Designing a nanobody against a bacterial HPr protein

The binder covers a largely helical surface of a bacterial HPr family phosphocarrier protein, where acidic and basic side chains surround a nonpolar patch. Both the complexes and the binding outcomes described here are computed, not measured.

Target: MEHITESVLIQNKFGLHARAASVFVHTAARFSSEIKIGRNGDNDFVNGKSILGVLCMAVSPGNKIIIRAIGKDARVAMDALIELVNNKFGEEE

Starting nanobody: QVQLVESGGGLVQAGGSLRLSCAASGFISSDAPMAWYRQAPGKEREWVAAIYPLSGSTKYADSVKGRFTISRDNAKNTVYLQMNSLKPEDTAVYYCYVGDSTPYWGQGTQVTVSA

A model of the two together, with the target as the first chain:
Amino acid sequence: MEHITESVLIQNKFGLHARAASVFVHTAARFSSEIKIGRNGDNDFVNGKSILGVLCMAVSPGNKIIIRAIGKDARVAMDALIELVNNKFGEEE
Amino acid sequence: QVQLVESGGGLVQAGGSLRLSCAASGFISSDAPMAWYRQAPGKEREWVAAIYPLSGSTKYADSVKGRFTISRDNAKNTVYLQMNSLKPEDTAVYYCYVGDSTPYWGQGTQVTVSA
Repeated sequence: MEHITESVLIQNKFGLHARAASVFVHTAARFSSEIKIGRNGDNDFVNGKSILGVLCMAVSPGNKIIIRAIGKDARVAMDALIELVNNKFGEEE
Repeated sequence: QVQLVESGGGLVQAGGSLRLSCAASGFISSDAPMAWYRQAPGKEREWVAAIYPLSGSTKYADSVKGRFTISRDNAKNTVYLQMNSLKPEDTAVYYCYVGDSTPYWGQGTQVTVSA
């Protein structure tokens, strides 16, 4: 059982808004691991597989988020989510 | 439903090489991550390598970097693990994994590396 924590910078133009949040949640749902997400510097984390939880973070471009993955496929889950964020959630800007 | 079948395991001398294959039957999204895990006797299953089709990137556990190579044949929905410079510490059951809607795991193939 792996427990992995990573930070990643939000770089897309509109940040972690409704469409980006939906793509994040859909990607996270591919994996059996528990996914938690929080703002950098916060101790409060939300369920990364919950659209309402992710939207409530209201993360703007230029800010880091912290992702925690716990489970049998945590490394693959984490890397997929970081790749998604670094590719700006498939947005052109 | 998807079934994963690993092959290519066996007994090999230290310093030797093996090539593992994992064929997926059924539908898999073209962007689904694929990976190899392994489990040695008395230990927890650990991640070995992964390939991420959307970005094209590959990633490896530190213990296998420079020795193992993961690759994928998209036309056949098959992932490979080329294992070179094998060590007795690489002895384990190797499992194929696909992260698609619901994670899929293969049944495993035994790799044994003799001193």

Numbering runs sequentially along each chain, without an antibody scheme. The nanobody's CDR1 and CDR3 meet target R30 and F31, its CDR2 lies along V76 to E83, and framework residues Y37, E44 and W47 touch target V76, M1 and R75, respectively. Each step changes the current lead, initially the starting nanobody. All substitutions are in the binder.

Problem: S29 in CDR1 only grazes target R30. Does the S29A variant outperform the current lead at binding?

Solution: No, it is predicted to underperform, and its placement is uncertain. So faint a contact does not explain the cost of losing a hydroxyl.

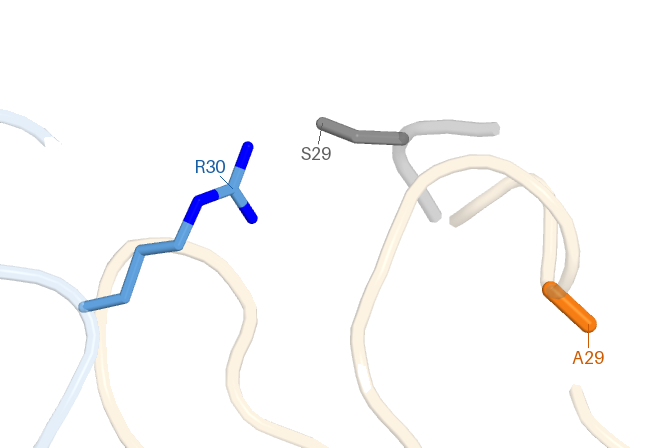
S29A overlaid on the lead's pose near R30, with the old side chain gray, the new one orange and the target blue. Throughout, dashed lines are the polar contacts of just the one model drawn; some don't hold up in repeat predictions, and the text doesn't count them.

Problem: In CDR3, Y97 hydrogen-bonds to target D73 and rests against D73 and V76, while P103 contacts target F31 and S32. Is Y97S with P103Q an upgrade or a downgrade?

Solution: A large predicted downgrade, with no reliable pose. Two rings leave the interface together, so their effects cannot be separated.

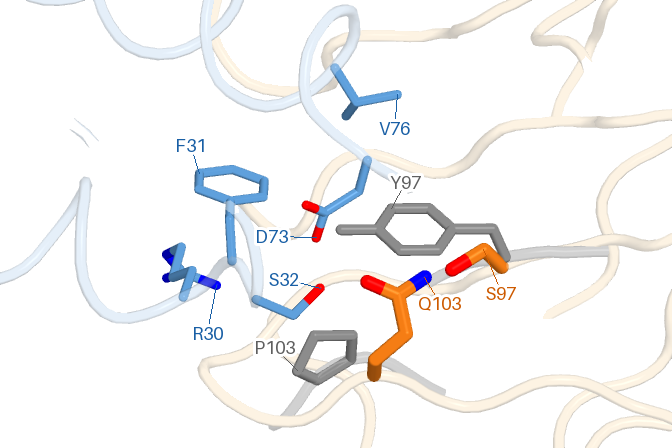
Y97S and P103Q overlaid on the lead's pose, with target R30, F31, S32, D73 and V76.

Problem: K59 in CDR2 forms a salt bridge with target E83. Is K59H worth making?

Solution: Probably not; binding is predicted to fall sharply, and the complex is poorly defined. Histidine, shorter and mostly neutral, likely suits this acidic stretch less well.

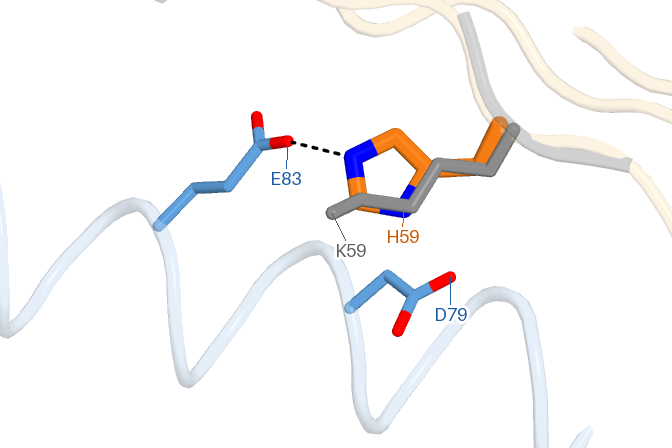
K59H beside target D79 and E83.

Problem: State how S29D, replacing the serine that brushes target R30, alters the interaction.

Solution: Predicted binding is essentially unaltered, and the lead stays. D29 gains a salt bridge to R30 while binder D31 loses its own, so the arginine apparently just trades partners.

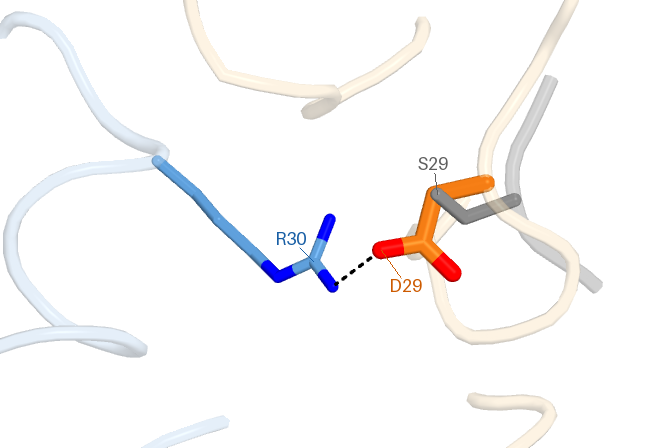
S29D beside target R30.

Problem: Y52 in CDR2 lies against target V76, D79 and A80 and hydrogen-bonds to D79. Should we expect Y52G to boost binding?

Solution: No, expect a steep decline. The model finds no dependable pose, probably because glycine leaves nothing to cover this part of the helix.

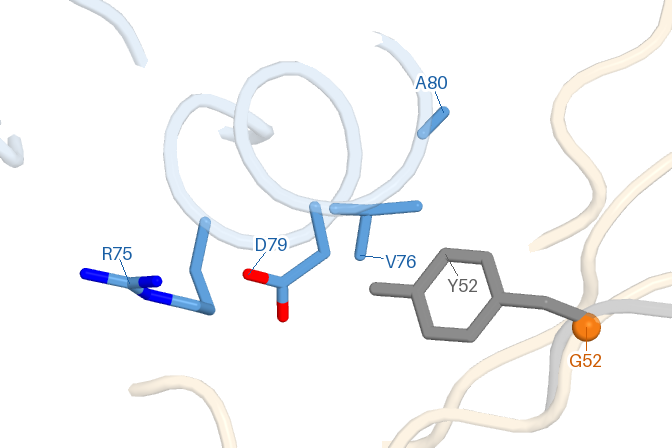
Y52G overlaid on the lead's pose, with target V76, D79 and A80.

Problem: Y97 touches target V76 and hydrogen-bonds to D73. Does Y97F outperform the current lead?

Solution: No, it is predicted to underperform badly, with its position unresolved. Phenylalanine lacks only the hydroxyl, which suggests that the bond to D73 matters greatly.

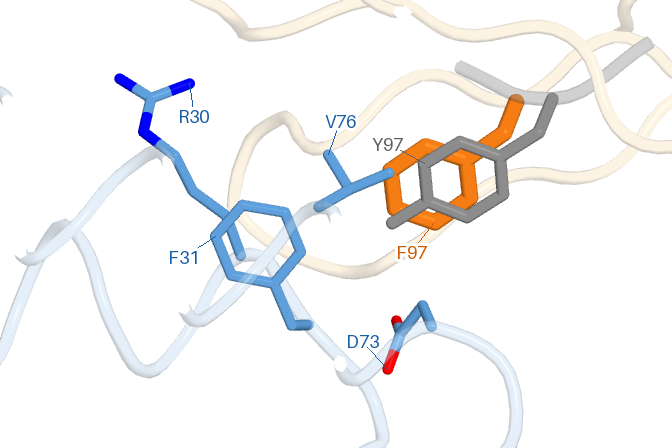
Y97F beside target D73 and V76.

Problem: Is Y52E, replacing the ring over target V76, D79 and A80, an upgrade or a downgrade?

Solution: A predicted downgrade, without a clear binding mode. Glutamate gives up the aromatic surface and is probably unwelcome beside acidic D79 and E83.

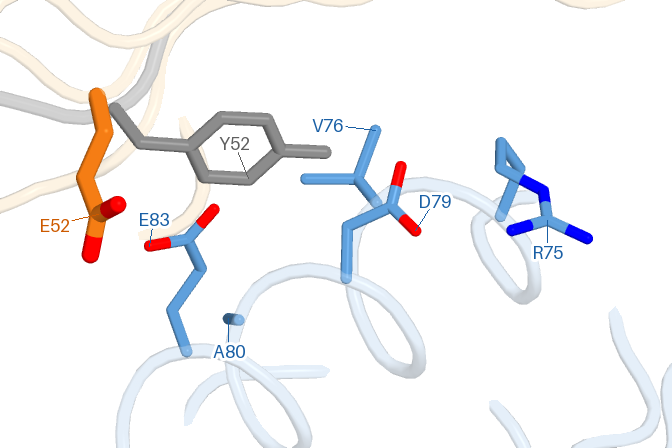
Y52E overlaid on the lead's pose, with target V76, D79, A80 and E83.

Problem: Y52D puts a shorter acid in place of that tyrosine, the partner of target D79. Is it worth making?

Solution: Probably not; a large loss of binding is predicted, and docking is uncertain. Aspartate likely brings similar repulsion with even less surface to pack.

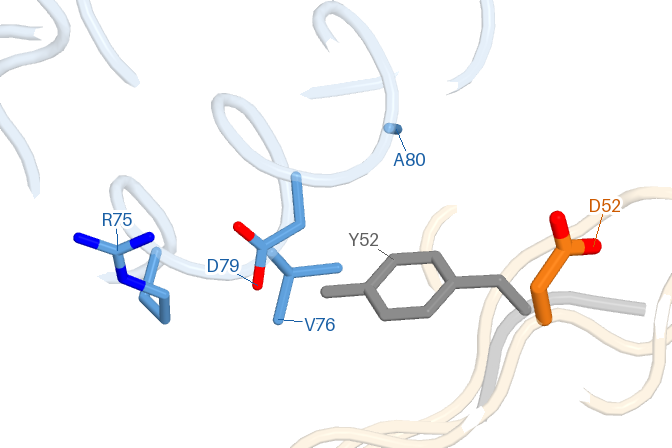
Y52D overlaid on the lead's pose, with target V76, D79 and A80.

Problem: State how Y52A, at the same contact with target V76, D79 and A80, alters the interaction.

Solution: The predicted interaction is greatly diminished, and no pose is convincing. Alanine adds no charge, so losing the tyrosine seems costly in itself.

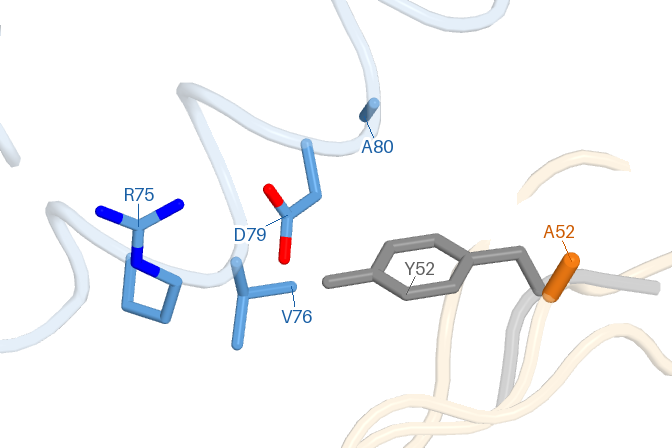
Y52A overlaid on the lead's pose, with target V76, D79 and A80.

Problem: S57 in CDR2 hydrogen-bonds to target E83. Should we expect S57R to boost binding?

Solution: No, expect a decline, with the binder's placement in doubt. Arginine complements the charge of E83 but may be too long for a spot that serine already reaches.

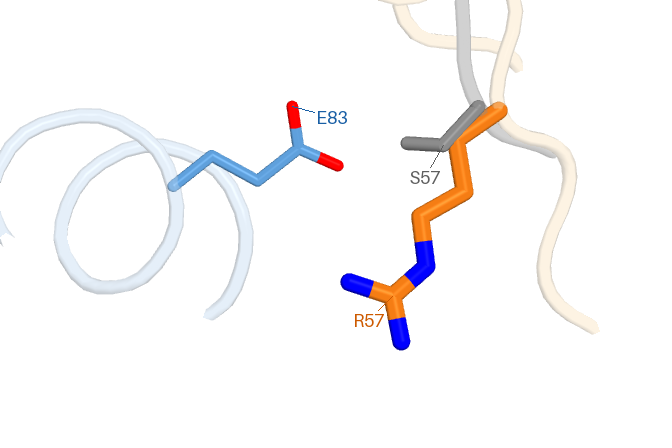
S57R beside target E83.

Problem: Does Y97M, replacing the tyrosine against target D73 and V76, outperform the current lead?

Solution: No, predicted binding is far weaker and the complex is ill defined. Like phenylalanine, methionine offers nonpolar bulk but no hydroxyl for D73, a plausible shared cause.

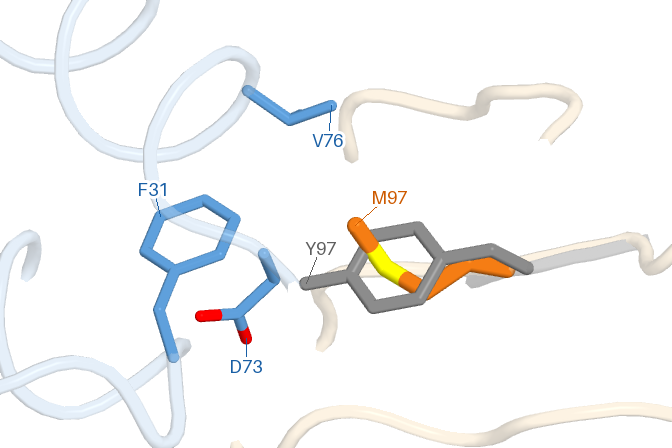
Y97M beside target F31, D73 and V76.

Problem: P33 in CDR1 sits against target F31, and T102 in CDR3 skims target R30. Is P33L with T102E an upgrade or a downgrade?

Solution: A severe predicted downgrade, with no trustworthy pose. Leucine may crowd F31, but either substitution could be responsible.

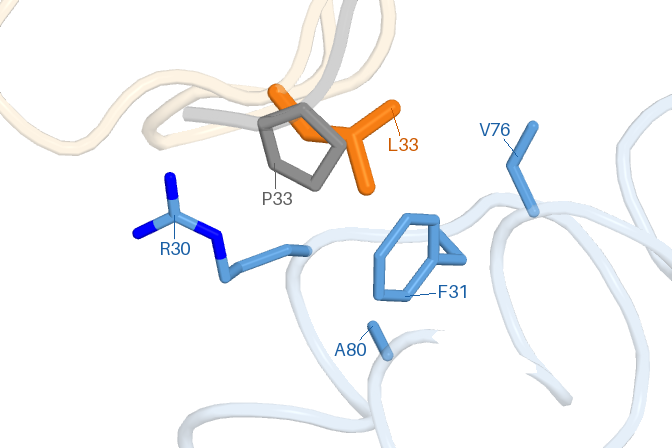
P33L beside target R30, F31, V76 and A80.

Problem: P33V alone changes the proline touching target F31. Is it worth making?

Solution: Probably not; binding is predicted to fall, and the pose is uncertain. Valine is also small and nonpolar, so proline's shape or backbone rigidity may be what counts.

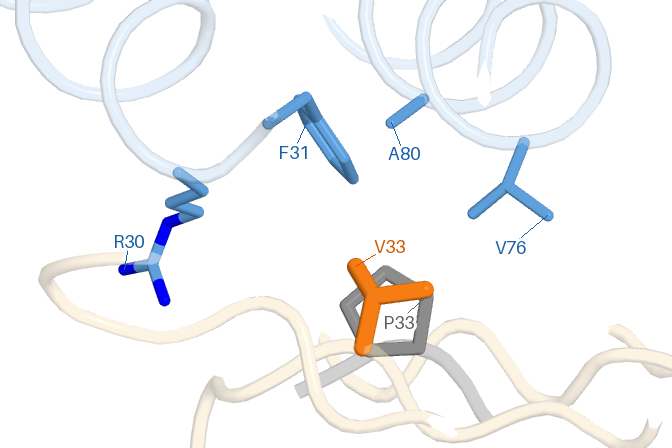
P33V beside target F31, V76 and A80.

Problem: State how P33D, at this same contact with target F31, alters the interaction.

Solution: The predicted interaction is strongly diminished, with no settled arrangement. Besides removing the proline ring, it likely forces a charge against a nonpolar patch.

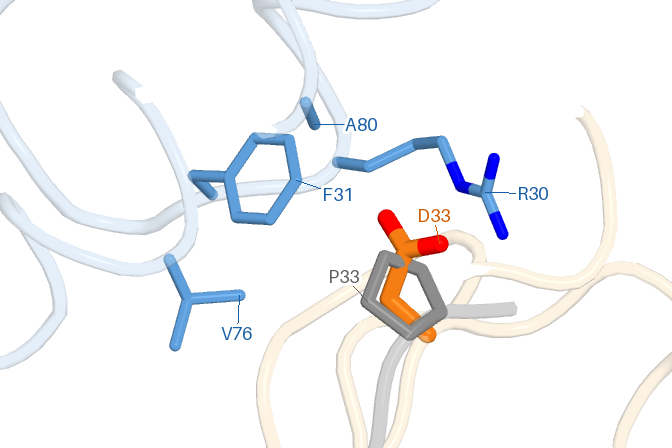
P33D beside target F31, V76 and A80.

Problem: S29 lightly touches target R30, and Y52 covers target V76, D79 and A80. Should we expect S29N with Y52M to boost binding?

Solution: No, expect a large decline, with no credible pose. This fits the other Y52 replacements, although S29N may contribute.

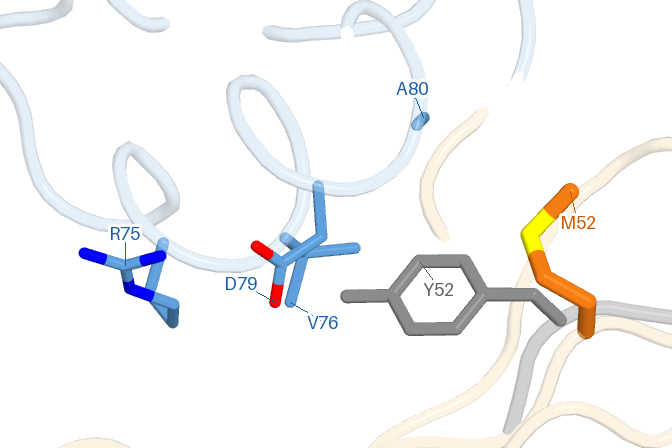
Y52M overlaid on the lead's pose, with target V76, D79 and A80.

Problem: T102 makes only glancing contact with target R30. Does T102R outperform the current lead?

Solution: Yes, it is predicted to outperform, and it becomes the current lead. R102 itself still hardly reaches R30. That target arginine gains a backbone hydrogen bond with binder D31 but loses one with G99, along with its salt bridge to D100. These shifts do not readily explain the gain.

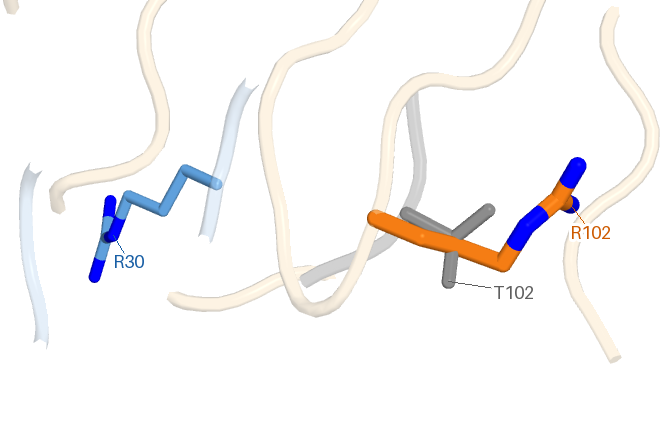
T102R beside target R30.

Problem: P33 rests on target F31, and S55 in CDR2 hydrogen-bonds to target E83. Is adding P33V and S55N an upgrade or a downgrade?

Solution: A predicted downgrade. V33 touches F31 and V76, while N55 holds no lasting contact. Binder L54 reaches target N87, and D100 gains a salt bridge and backbone hydrogen bond to R30. However, D31 loses its backbone bond to R30, and Y52 and Y97 stop packing against V76. Valine may displace the tyrosines, though S55N could share the blame.

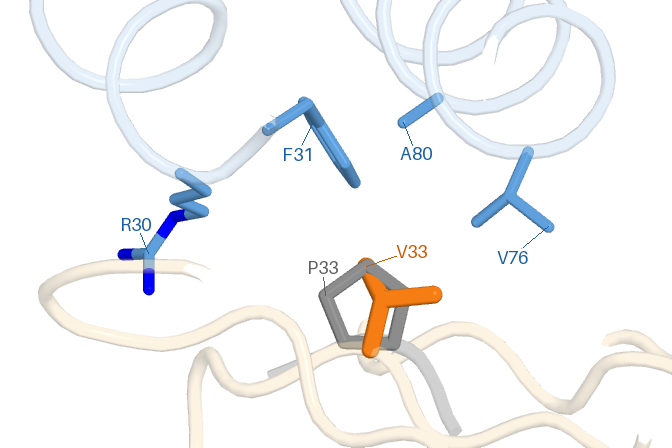
P33V beside target R30, F31, V76 and A80.

Problem: G99 in CDR3 scarcely touches target R30 and F31. Is G99A worth making?

Solution: Probably, yes. A gain in binding is predicted, and G99A joins T102R in the current lead. Alanine now nestles against F31, its methyl group likely filling a small gap and perhaps steadying the loop.

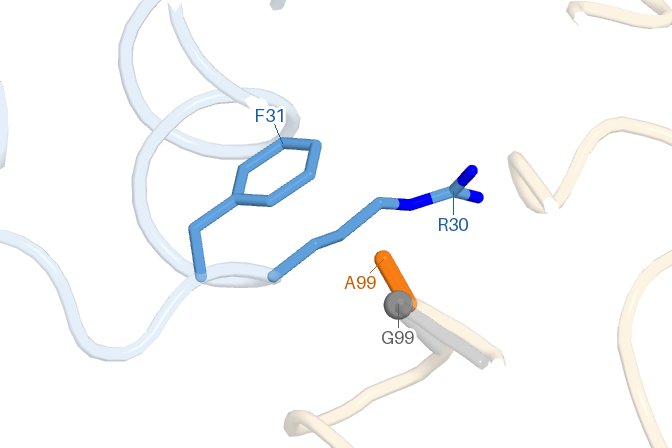
G99A beside target R30 and F31.

Problem: S55 hydrogen-bonds to target E83, and P103 contacts target F31 and S32. State how S55Y with P103A alters the interaction.

Solution: The predicted interaction is enhanced, and both are kept. Y55 lies across E83 and N87, while A103 forms a backbone-to-backbone hydrogen bond with target R30. Tyrosine adds surface, and alanine has the backbone NH that proline lacks. Either or both may account for the gain.

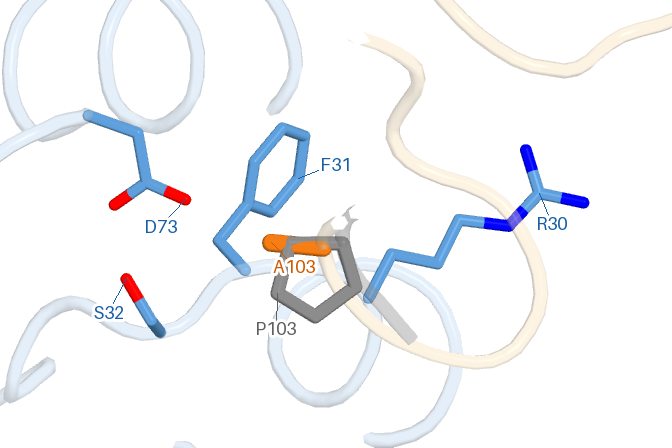
P103A beside target R30, F31 and S32.

The best design carries S55Y, G99A, T102R and P103A. It is predicted to bind far better than the starting nanobody, with a confidently modeled interface.

Final nanobody: QVQLVESGGGLVQAGGSLRLSCAASGFISSDAPMAWYRQAPGKEREWVAAIYPLYGSTKYADSVKGRFTISRDNAKNTVYLQMNSLKPEDTAVYYCYVADSRAYWGQGTQVTVSA

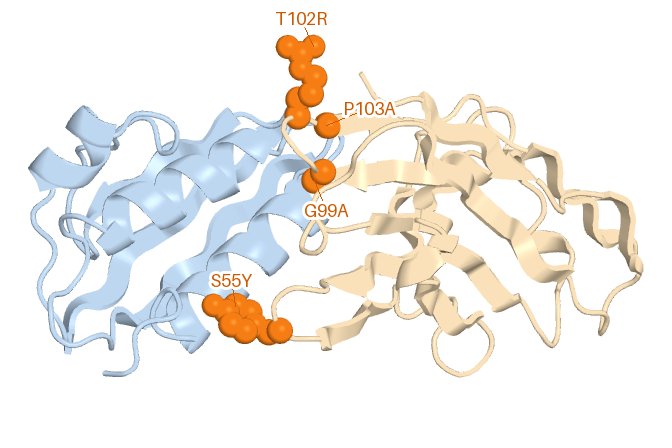
The final complex, with the target pale blue, the binder pale orange and the changed side chains as orange spheres.

The predictions favor two binder tyrosines around target V76: Y52, whose ring also covers D79 and A80, and Y97, whose hydroxyl reaches D73. Target F31 suits compact nonpolar partners, proline at binder position 33 and alanine at 99. Target R30 is held by a salt bridge from D31 and backbone hydrogen bonds involving D31, D100 and A103. Along the acidic stretch, the models favor small, polar S57 for E83 and the long side chain of K59, which finally rests against D79. Arginine at binder position 102 is favored for unclear reasons, and Y55 with A103 is supported only as a pair.

The predictions argue against small or acidic residues at binder position 52, losing the tyrosine at 97, valine or aspartate at 33, alanine at 29, arginine at 57 and histidine at 59. An added acid near target R30 may merely replace an existing salt bridge.